Q: Which surface of the target does the binder cover?

A: The target is bacterial ribosomal RNA large subunit methyltransferase H. The binder, an antibody Fv, covers a patch of helices, strands and loops where hydrophobic side chains lie among charged ones. Every structure and outcome here is a prediction, with no binding measurements behind it.

Q: These are the starting sequences.

Target: MKIRLISIGRTEDDYIRIGAEHFIRQLRVYNPLEEIRIKGVKAGVREDVSKSLDLEGEKILKRLNPRDRVILLDRLGKGMTSEAFACFLDEALKAPVRSVSFVIGSAEGVSGSIRKRSDGILSLSKMTLTHELTRLLLLEQIYRGFTILRGKRYHR

Binder: VH: QVQLVQSGAEVKKPGASVKVSCKASGYSFTGFVYHWVRQAPGQGLEWMGETLAGYGVVTYNEKFKGKATMTRDTSTSTAYMELSSLRSEDTAVYYCTIRRILSPQYDYWGQGTLVTVSS VL: DIVMTQTPLSLSVTPGQPASISCRSSQSLLYLFPFNGREWYLQKPGQSPKLLIYKADDRYSGVPDRFSGSGSGTGFTLKISRVEAEDVGVYYCFQNFDNLLTFGGGTKLEIK

The two are predicted to dock like this:
């Protein structure tokens, strides 16, 4: 089973880059993660943000297979404990899906087509987080999920 | 395929308790969320609460807090729902159903368990 | 609490004719995700409920294409383009937002 993280934009801050690389590397021991960074579509001065989101959505959809399990990150999604998230990962390992794809949009969010395509919506916090901090936190939580499944002491 | 088999019908007197079971067959019991749904005679469906099979975390519909207790046993792949202090208005068919964590639909339903509360 | 109001309460339909069932929530469903968490179930007499439509307009495996769904704002609709005898039963809408899970009151479909 393949785990993928599709995110809009690029990383500007060293602490995000270093942290994300750390968890991606650590995940290689459990289940490698493919990260797909998609360049954001810049809205012009007089252009509607929804058009930029639609173009980004088309790029995201091209990276998805009809059999993929798509999980959208949104603060208004379903919150859960680290143990519940580990159960999700464990089930995904045993399911007939091709991959689990996590999607993080731009600061403006995602298009309606991505919202419709998503199979689940996950909230890491009810607080507002930057999409880059959401990316780092998600990577840490995926790693934590695997440590729970393997009985490692990282999760206390 | 996942299958859900519930315990048989029960007849109880007011004030008693009843424990309905829902046994899953198949793999990945811990990757499911068990939901309980009530249907009183001639009435619609009513969501009662959910249990995360893997760690036993329960979320109740506020209406059923203190009335229902939801548990599970991972060694037997069985979810349970217990009703206490039964009253005649608790007469209903009780369904279990499952949803995979972060999934868009209930794919599998138990056959239902009729609980009759009569004096 | 979200209240799901389902109309009509009952429907008597000549075979081959269309039917339409509406479900309206007390809160805007567009806010959370206009497609996710919007489902339709059919409960045939003496049976457990069975999924027909999920994510507002996606048919579940094995469901005939005469069933279709749509949704917007605070409402979503189930349509049957040509009612058949096997469609008899009670239809329930359902929403699953965050931790707010609610069925509609049901619509009984009968054949004239």
């Amino acid at each position: 089973m393949k785990i993928r993280l599709i995110s809009i934009g690029r990383t500007e801050d060293d602490y995000i880059r270093i942290g994300a690389e750390h968890f991606i590397r650590q995940l290689r021991v459990y289940n490698p993660l493919e990260e797909i960074r998609i360049k954001g579509v810049k809205a012009g001065v007089r252009e509607d943000v929804s058009k930029s989101l639609d173009l980004e959505g088309e790029k995201i959809l091209k990276r998805l297979n009809p059999r993929d399990r798509v999980i959208l990150l949104d603060r208004l999604g379903k919150g859960m404990t680290s143990e519940a998230f580990a159960c999700f990962l464990d089930e995904a390992l045993k399911a007939p899906v091709r991959s689990v794809s996590f999607v993080i949009g731009s600061a403006e969010g995602v298009s309606g087509s991505i919202r419709k395509r998503s199979d689940g919506i996950l909230s890491l916090s009810k607080m507002t987080l930057t999409h880059e901090l959401t990316r780092l936190l998600l990577l840490e939580q995926i790693y934590r999920g695997f440590t729970i499944l393997r009985g490692k002491r990282y999760h206390r | 395929q996942v299958q859900l088999v519930q315990s048989g019908a029960e007849v109880k007197k007011p004030g008693a308790s009843v424990k309905v079971s829902c046994k899953a067959s198949g793999y990945s019991f811990t990757g499911f969320v068990y939901h309980w749904v009530r249907q009183a005679p001639g009435q619609g469906l009513e969501w009662m609460g959910e249990t995360l099979a893997g760690y036993g975390v329960v979320t109740y519909n506020e209406k059923f807090k203190g009335k229902a207790t939801m548990t599970r046993d991972t060694s037997t792949s069985t979810a349970y729902m217990e009703l206490s202090s039964l009253r005649s208005e608790d007469t209903a068919v009780y369904y279990c159903t499952i949803r995979r964590i972060l999934s868009p639909q209930y794919d599998y339903w138990g056959q239902g368990t009729l609980v009759t509360v009569s004096s | 609490d979200i209240v799901m109001t389902q109309t009509p309460l009952s429907l008597s339909v000549t075979p081959g004719q269309p039917a339409s069932i509406s479900c309206r929530s007390s809160q805007s469903l567009l806010y959370l995700f206009p497609f996710n968490g919007r489902e339709w179930y059919l409960q045939k007499p003496g049976q457990s409920p069975k999924l027909l439509i999920y994510k507002a307009d996606d048919r579940y495996s094995g469901v005939p294409d005469r069933f279709s769904g749509s949704g917007s704002g605070t409402g979503f609709t189930l349509k049957i383009s040509r009612v058949e005898a096997e469609d008899v039963g009670v239809y329930y809408c359902f929403q699953n937002f965050d931790n707010l899970l609610t069925f509609g009151g049901g619509t009984k479909l009968e054949i004239k």

How are residues named?

A: Numbering is sequential along each chain. H: and L: mark the binder's heavy and light chains, and target residues have no prefix. Each mutant is built on the current lead, initially the starting design, and compared with it.

Q: What do H:G31Q, H:L102R and L:F33L do?

A: The modelled interaction gets much weaker, with no reliable pose. In CDR-H3, H:L102 rests against I71, M80, F88 and L122, a hydrophobic cluster that probably suits arginine poorly. H:G31 grazes C87 and E91, and L:F33 lies against D74, R115 and I121, so those mutations could also contribute.

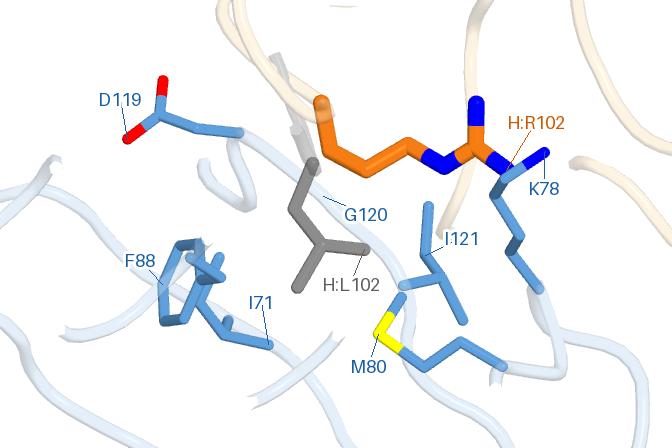
H:L102R is overlaid on the earlier pose near I71, M80 and F88, with the old side chain gray, the new one orange and target residues blue. Each close-up shows one of several predicted models, with close polar atoms joined by dashes; the discussion ignores those that don't recur across predictions.

Q: What about H:S28A, H:G31L and H:L102E?

A: This mutant is a far poorer predicted binder and finds no dependable placement. H:S28 only brushes K94. Likelier causes are a charge in the hydrophobic cluster, or leucine crowding the space around CDR-H1's glycine.

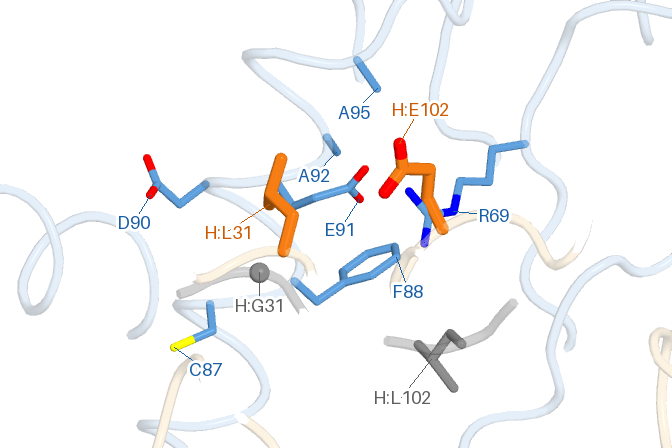
H:L102E and H:G31L are overlaid on the earlier pose near C87, F88 and E91.

Q: And H:Y55H, L:Y31W and L:K55Y?

A: They come out far behind in the prediction, and the pose is uncertain. In the current lead, H:Y55 lies against E83 and C87, and L:Y31 against L76. L:K55, in CDR-L2, hydrogen-bonds to the backbone of K116 and S118 and forms a salt bridge with D119. Tyrosine cannot reproduce that network, a plausible but unisolated cause.

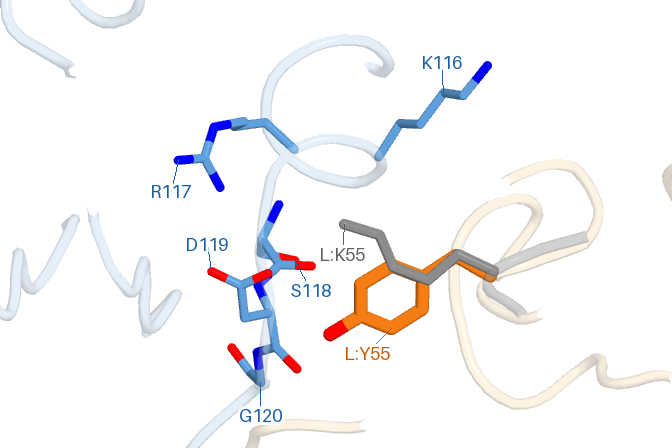
L:K55Y is overlaid on the earlier pose beside K116, S118 and D119.

Q: How do H:Y55W, L:L32I and L:F35I fare?

A: The mutant is predicted to bind worse. The CDR-H2 tryptophan keeps tyrosine's contacts, reaches I148 and hydrogen-bonds to E83's backbone. In CDR-L1, position 32 still just brushes L76, while L:I35 loses phenylalanine's contact with K116. That loss may outweigh the gains, or tryptophan may be too bulky.

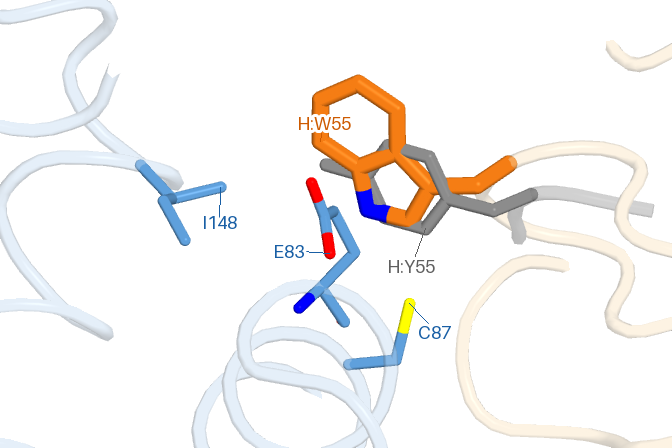
H:Y55W is shown with E83, C87 and I148.

Q: What happens with H:G31R and H:P104L?

A: The modelled interaction weakens sharply, leaving no trustworthy pose. Arginine may not fit where glycine approaches C87 and E91. Replacing H:P104, which sits against D119, could also loosen CDR-H3, since proline restrains a loop's backbone.

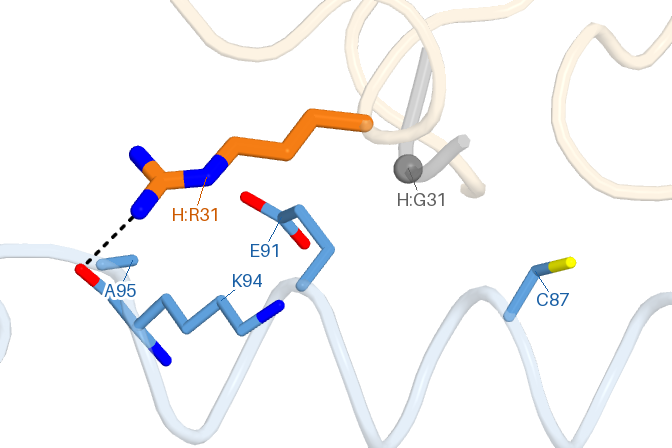
H:G31R is shown with C87, E91 and K94.

Q: What about H:L102M and L:N99A?

A: Predicted binding is about the same, and the current lead stays. Flexible, nonpolar methionine keeps leucine's contacts and adds G120 and I121. Meanwhile H:I101 loses M80 and its backbone hydrogen bond to R69, and CDR-L3 loses a faint touch on K78. The gains and losses may cancel.

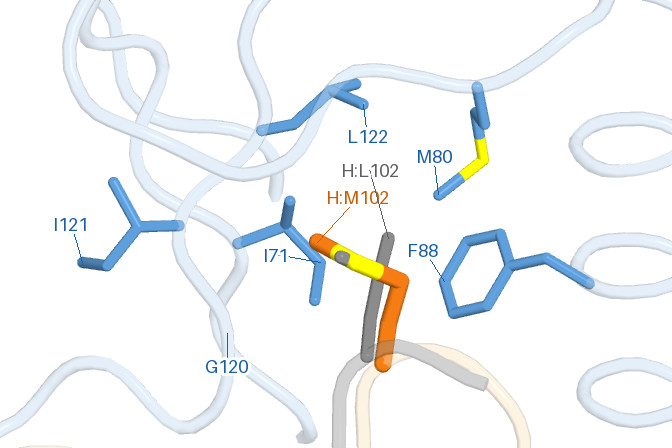
H:L102M is shown with I71, M80, F88 and L122.

Q: And H:G54L with H:R100A?

A: The pair is predicted to bind much worse, with no clear pose. Alanine removes H:R100's salt bridge with E91, though also its like-charge proximity to R69. Leucine adds bulk where H:G54 skims C87. Either could be responsible.

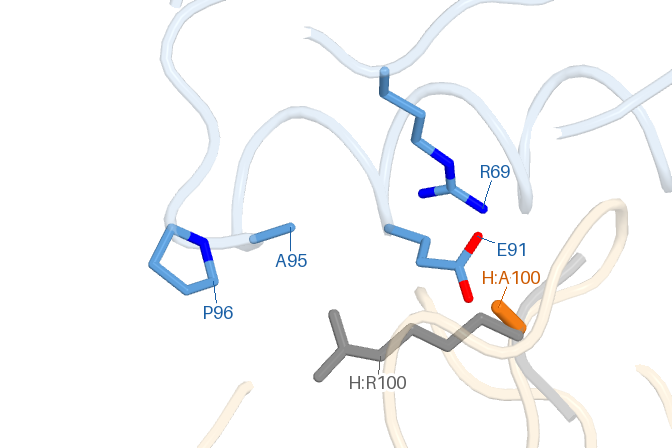
H:R100A is shown with R69 and E91.

Q: How do H:R100Y and L:L32F fare?

A: They fall far behind in the prediction and cannot be placed reliably. Tyrosine cannot form the E91 salt bridge, and phenylalanine enlarges a residue that only grazes L76. Both rings may be hard to accommodate, but the contacts do not settle it.

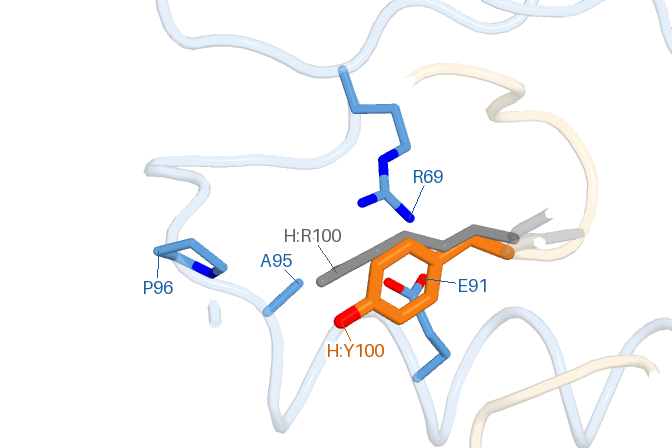
H:R100Y is shown with R69, E91 and P96.

Q: What do H:Y55A and H:S103Y do?

A: The modelled interaction gets stronger, and this mutant becomes the current lead. H:A55 keeps E83 but gives up C87. H:Y103 lies against R69 and D119, which serine hardly reached, while H:I101 loses M80. Less bulk against the helix or fuller contact from CDR-H3 could explain the gain.

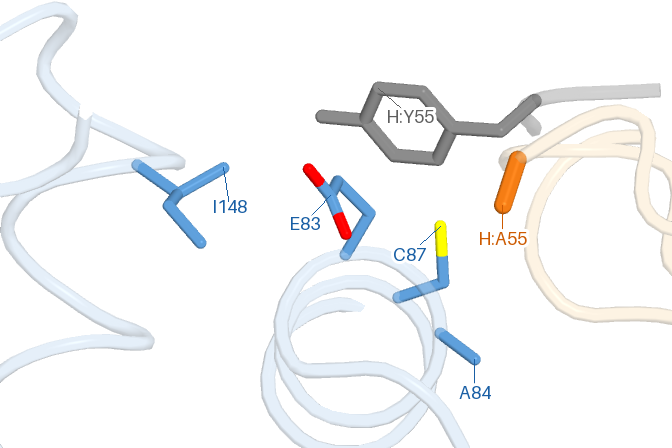
H:Y55A is shown with E83, A84 and C87.

Q: What about H:L102H and L:N36F?

A: The result is a much poorer predicted binder without a credible pose. Histidine brings a polar ring to the hydrophobic cluster, and phenylalanine needs more room than L:N36 occupies against I121. Either may disrupt the fit.

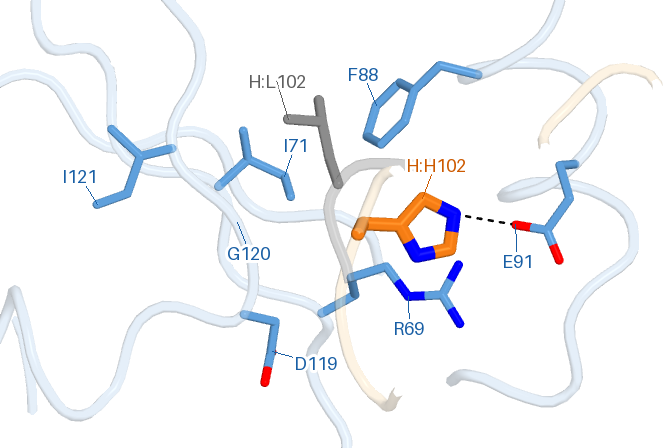
H:L102H is shown with I71, F88 and I121.

Q: And H:I101L with H:Y103G?

A: This pair comes out ahead in the prediction and is carried forward. H:L101 keeps F88 and trades C87 for K78, M80 and A84. H:G103 exchanges tyrosine's packing for a backbone-to-backbone hydrogen bond with D119. The backbone bond to R69 passes from position 101 to H:L102, and H:P104 now meets R69. H:L52 gains C87, while L:F33 loses D74. CDR-H3 seems to settle differently, perhaps helped by glycine's flexibility.

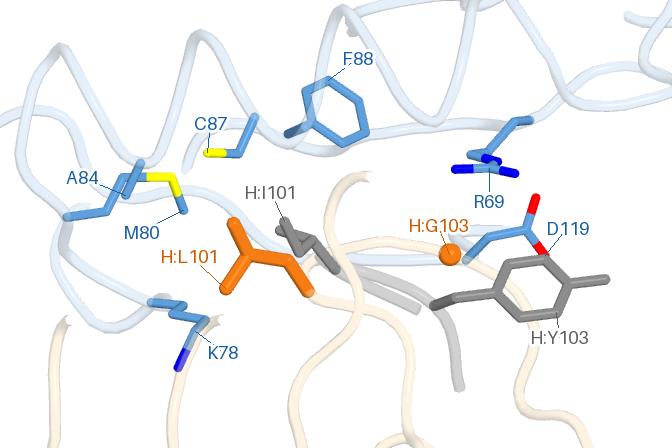
H:I101L and H:Y103G are shown with R69, M80, A84 and D119.

Q: What happens with L:F33P and L:F35Y?

A: The modelled interaction gets weaker. Proline gives up phenylalanine's contacts with L76 and I121, L:Y35 meets R115 instead of K116, and H:L101 loses K78. Uncovering those hydrophobic target residues is a likely cost.

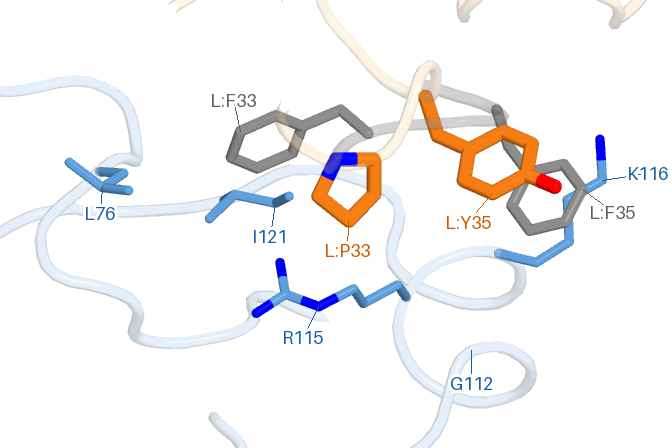
L:F33P and L:F35Y are shown with L76, R115, K116 and I121.

Q: How do H:V57E, H:R100P and H:Y106T fare?

A: They give a better predicted binder, which becomes the current lead. Valine had no stable contact, whereas H:E57 packs against T81 and hydrogen-bonds to it, despite the nearby negative E83. H:P100 has no lasting contact, so the E91 salt bridge proves dispensable here, and possible repulsion from R69 goes too. Position 106 makes no steady contact either way. Elsewhere, H:A55 gains A84, L:N36 bonds to R115's backbone and L:K55 packs against K116, while H:L52 loses A84 and C87. No single mutation can take the credit.

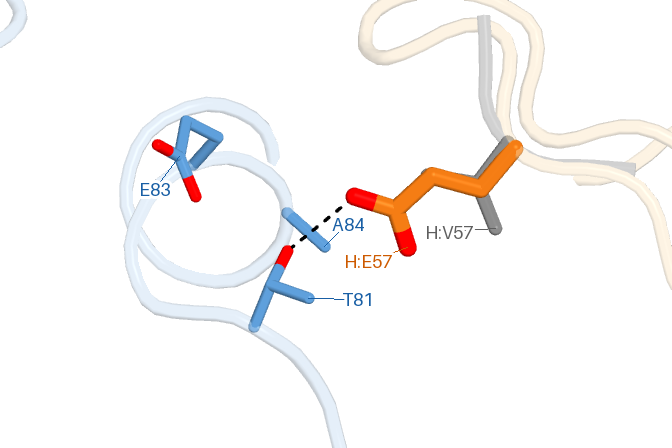
H:V57E is shown with T81, E83 and A84.

Q: What about H:L102Y, L:L32I and L:F35I?

A: This mutant is predicted to bind far worse, and its pose is unresolved. Tyrosine may be too large or polar for leucine's place among I71, M80 and F88. The same light-chain pair appeared in an earlier weaker mutant that lost L:F35's contact with K116, so it may share the blame.

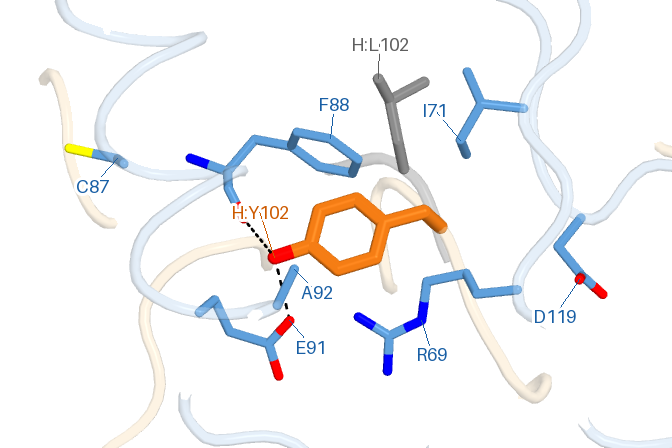
H:L102Y is overlaid on the earlier pose near R69, I71 and F88.

Q: And H:L102E with L:L32F?

A: Again the mutant comes out far behind in the prediction, with no reliable placement. Burying glutamate in the hydrophobic cluster is probably costly. However, L:L32F, at a position grazing L76 and R115, also featured in an earlier large drop.

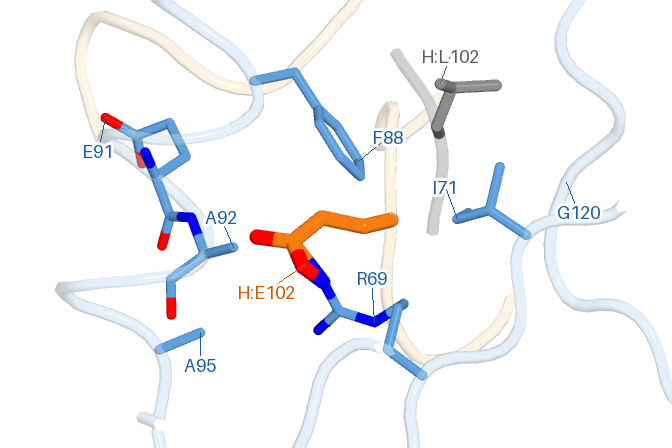
H:L102E is overlaid on the earlier pose near I71, F88 and E91.

Q: What do H:S28P and H:L101K do?

A: The prediction is essentially unchanged, so neither is kept. H:P28 meets K94, where serine only grazed E91. H:K101 keeps K78 and M80, loses A84 and adds a backbone hydrogen bond to K78; its long aliphatic stem may stand in for leucine. H:T30 gains bonds to the backbone of C87 and E91, while L:N36 loses its bond to R115.

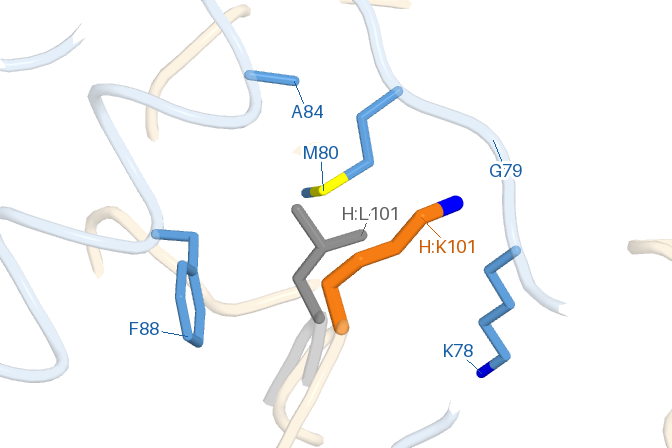
H:L101K is shown with K78, M80 and A84.

Q: Which design is best overall?

A: The one carrying H:Y55A, H:V57E, H:R100P, H:I101L, H:S103G and H:Y106T, with the light chain unchanged. It is predicted to bind far better than the start, and its modelled interface is confident.

Final design: VH: QVQLVQSGAEVKKPGASVKVSCKASGYSFTGFVYHWVRQAPGQGLEWMGETLAGAGEVTYNEKFKGKATMTRDTSTSTAYMELSSLRSEDTAVYYCTIRPLLGPQTDYWGQGTLVTVSS VL: DIVMTQTPLSLSVTPGQPASISCRSSQSLLYLFPFNGREWYLQKPGQSPKLLIYKADDRYSGVPDRFSGSGSGTGFTLKISRVEAEDVGVYYCFQNFDNLLTFGGGTKLEIK

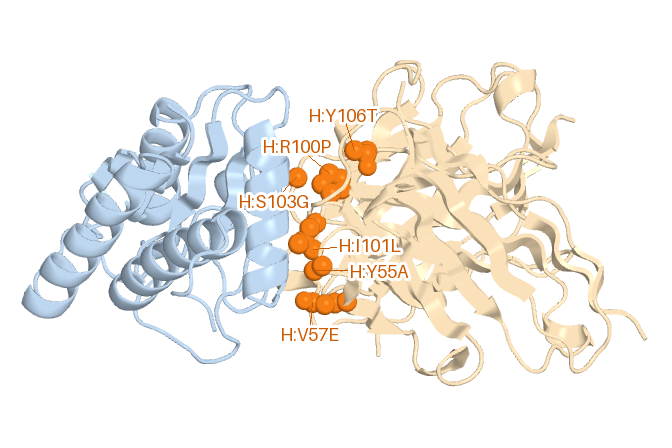
The final complex has the target in pale blue, the binder in pale orange and side chains that differ from the start as orange spheres.

Q: What does this target want from a binder?

A: The predictions favor a nonpolar, nonaromatic side chain at H:102, leucine or methionine, against I71, M80, F88 and L122. Around it, they favor H:L101 against M80 and A84, H:G103 bonding to D119's backbone, and H:P104 against R69 and D119. The best model also has a small H:A55 beside A84, H:E57 bonding to T81, and H:Y27 and H:T30 bonding to E91 and D90.

On the light chain, they favor L:F33 over L76 and I121, L:F35 against K116, and L:N36 and L:K55 bonding to the target backbone at R115, K116 and S118. Acidic L:D57 and L:D58 pair with K116.

They argue against charges or rings at H:102, bulk in place of H:G31 or H:G54, and replacing the CDR-L1 phenylalanines. Because mutations always come in groups here, each preference remains an inference.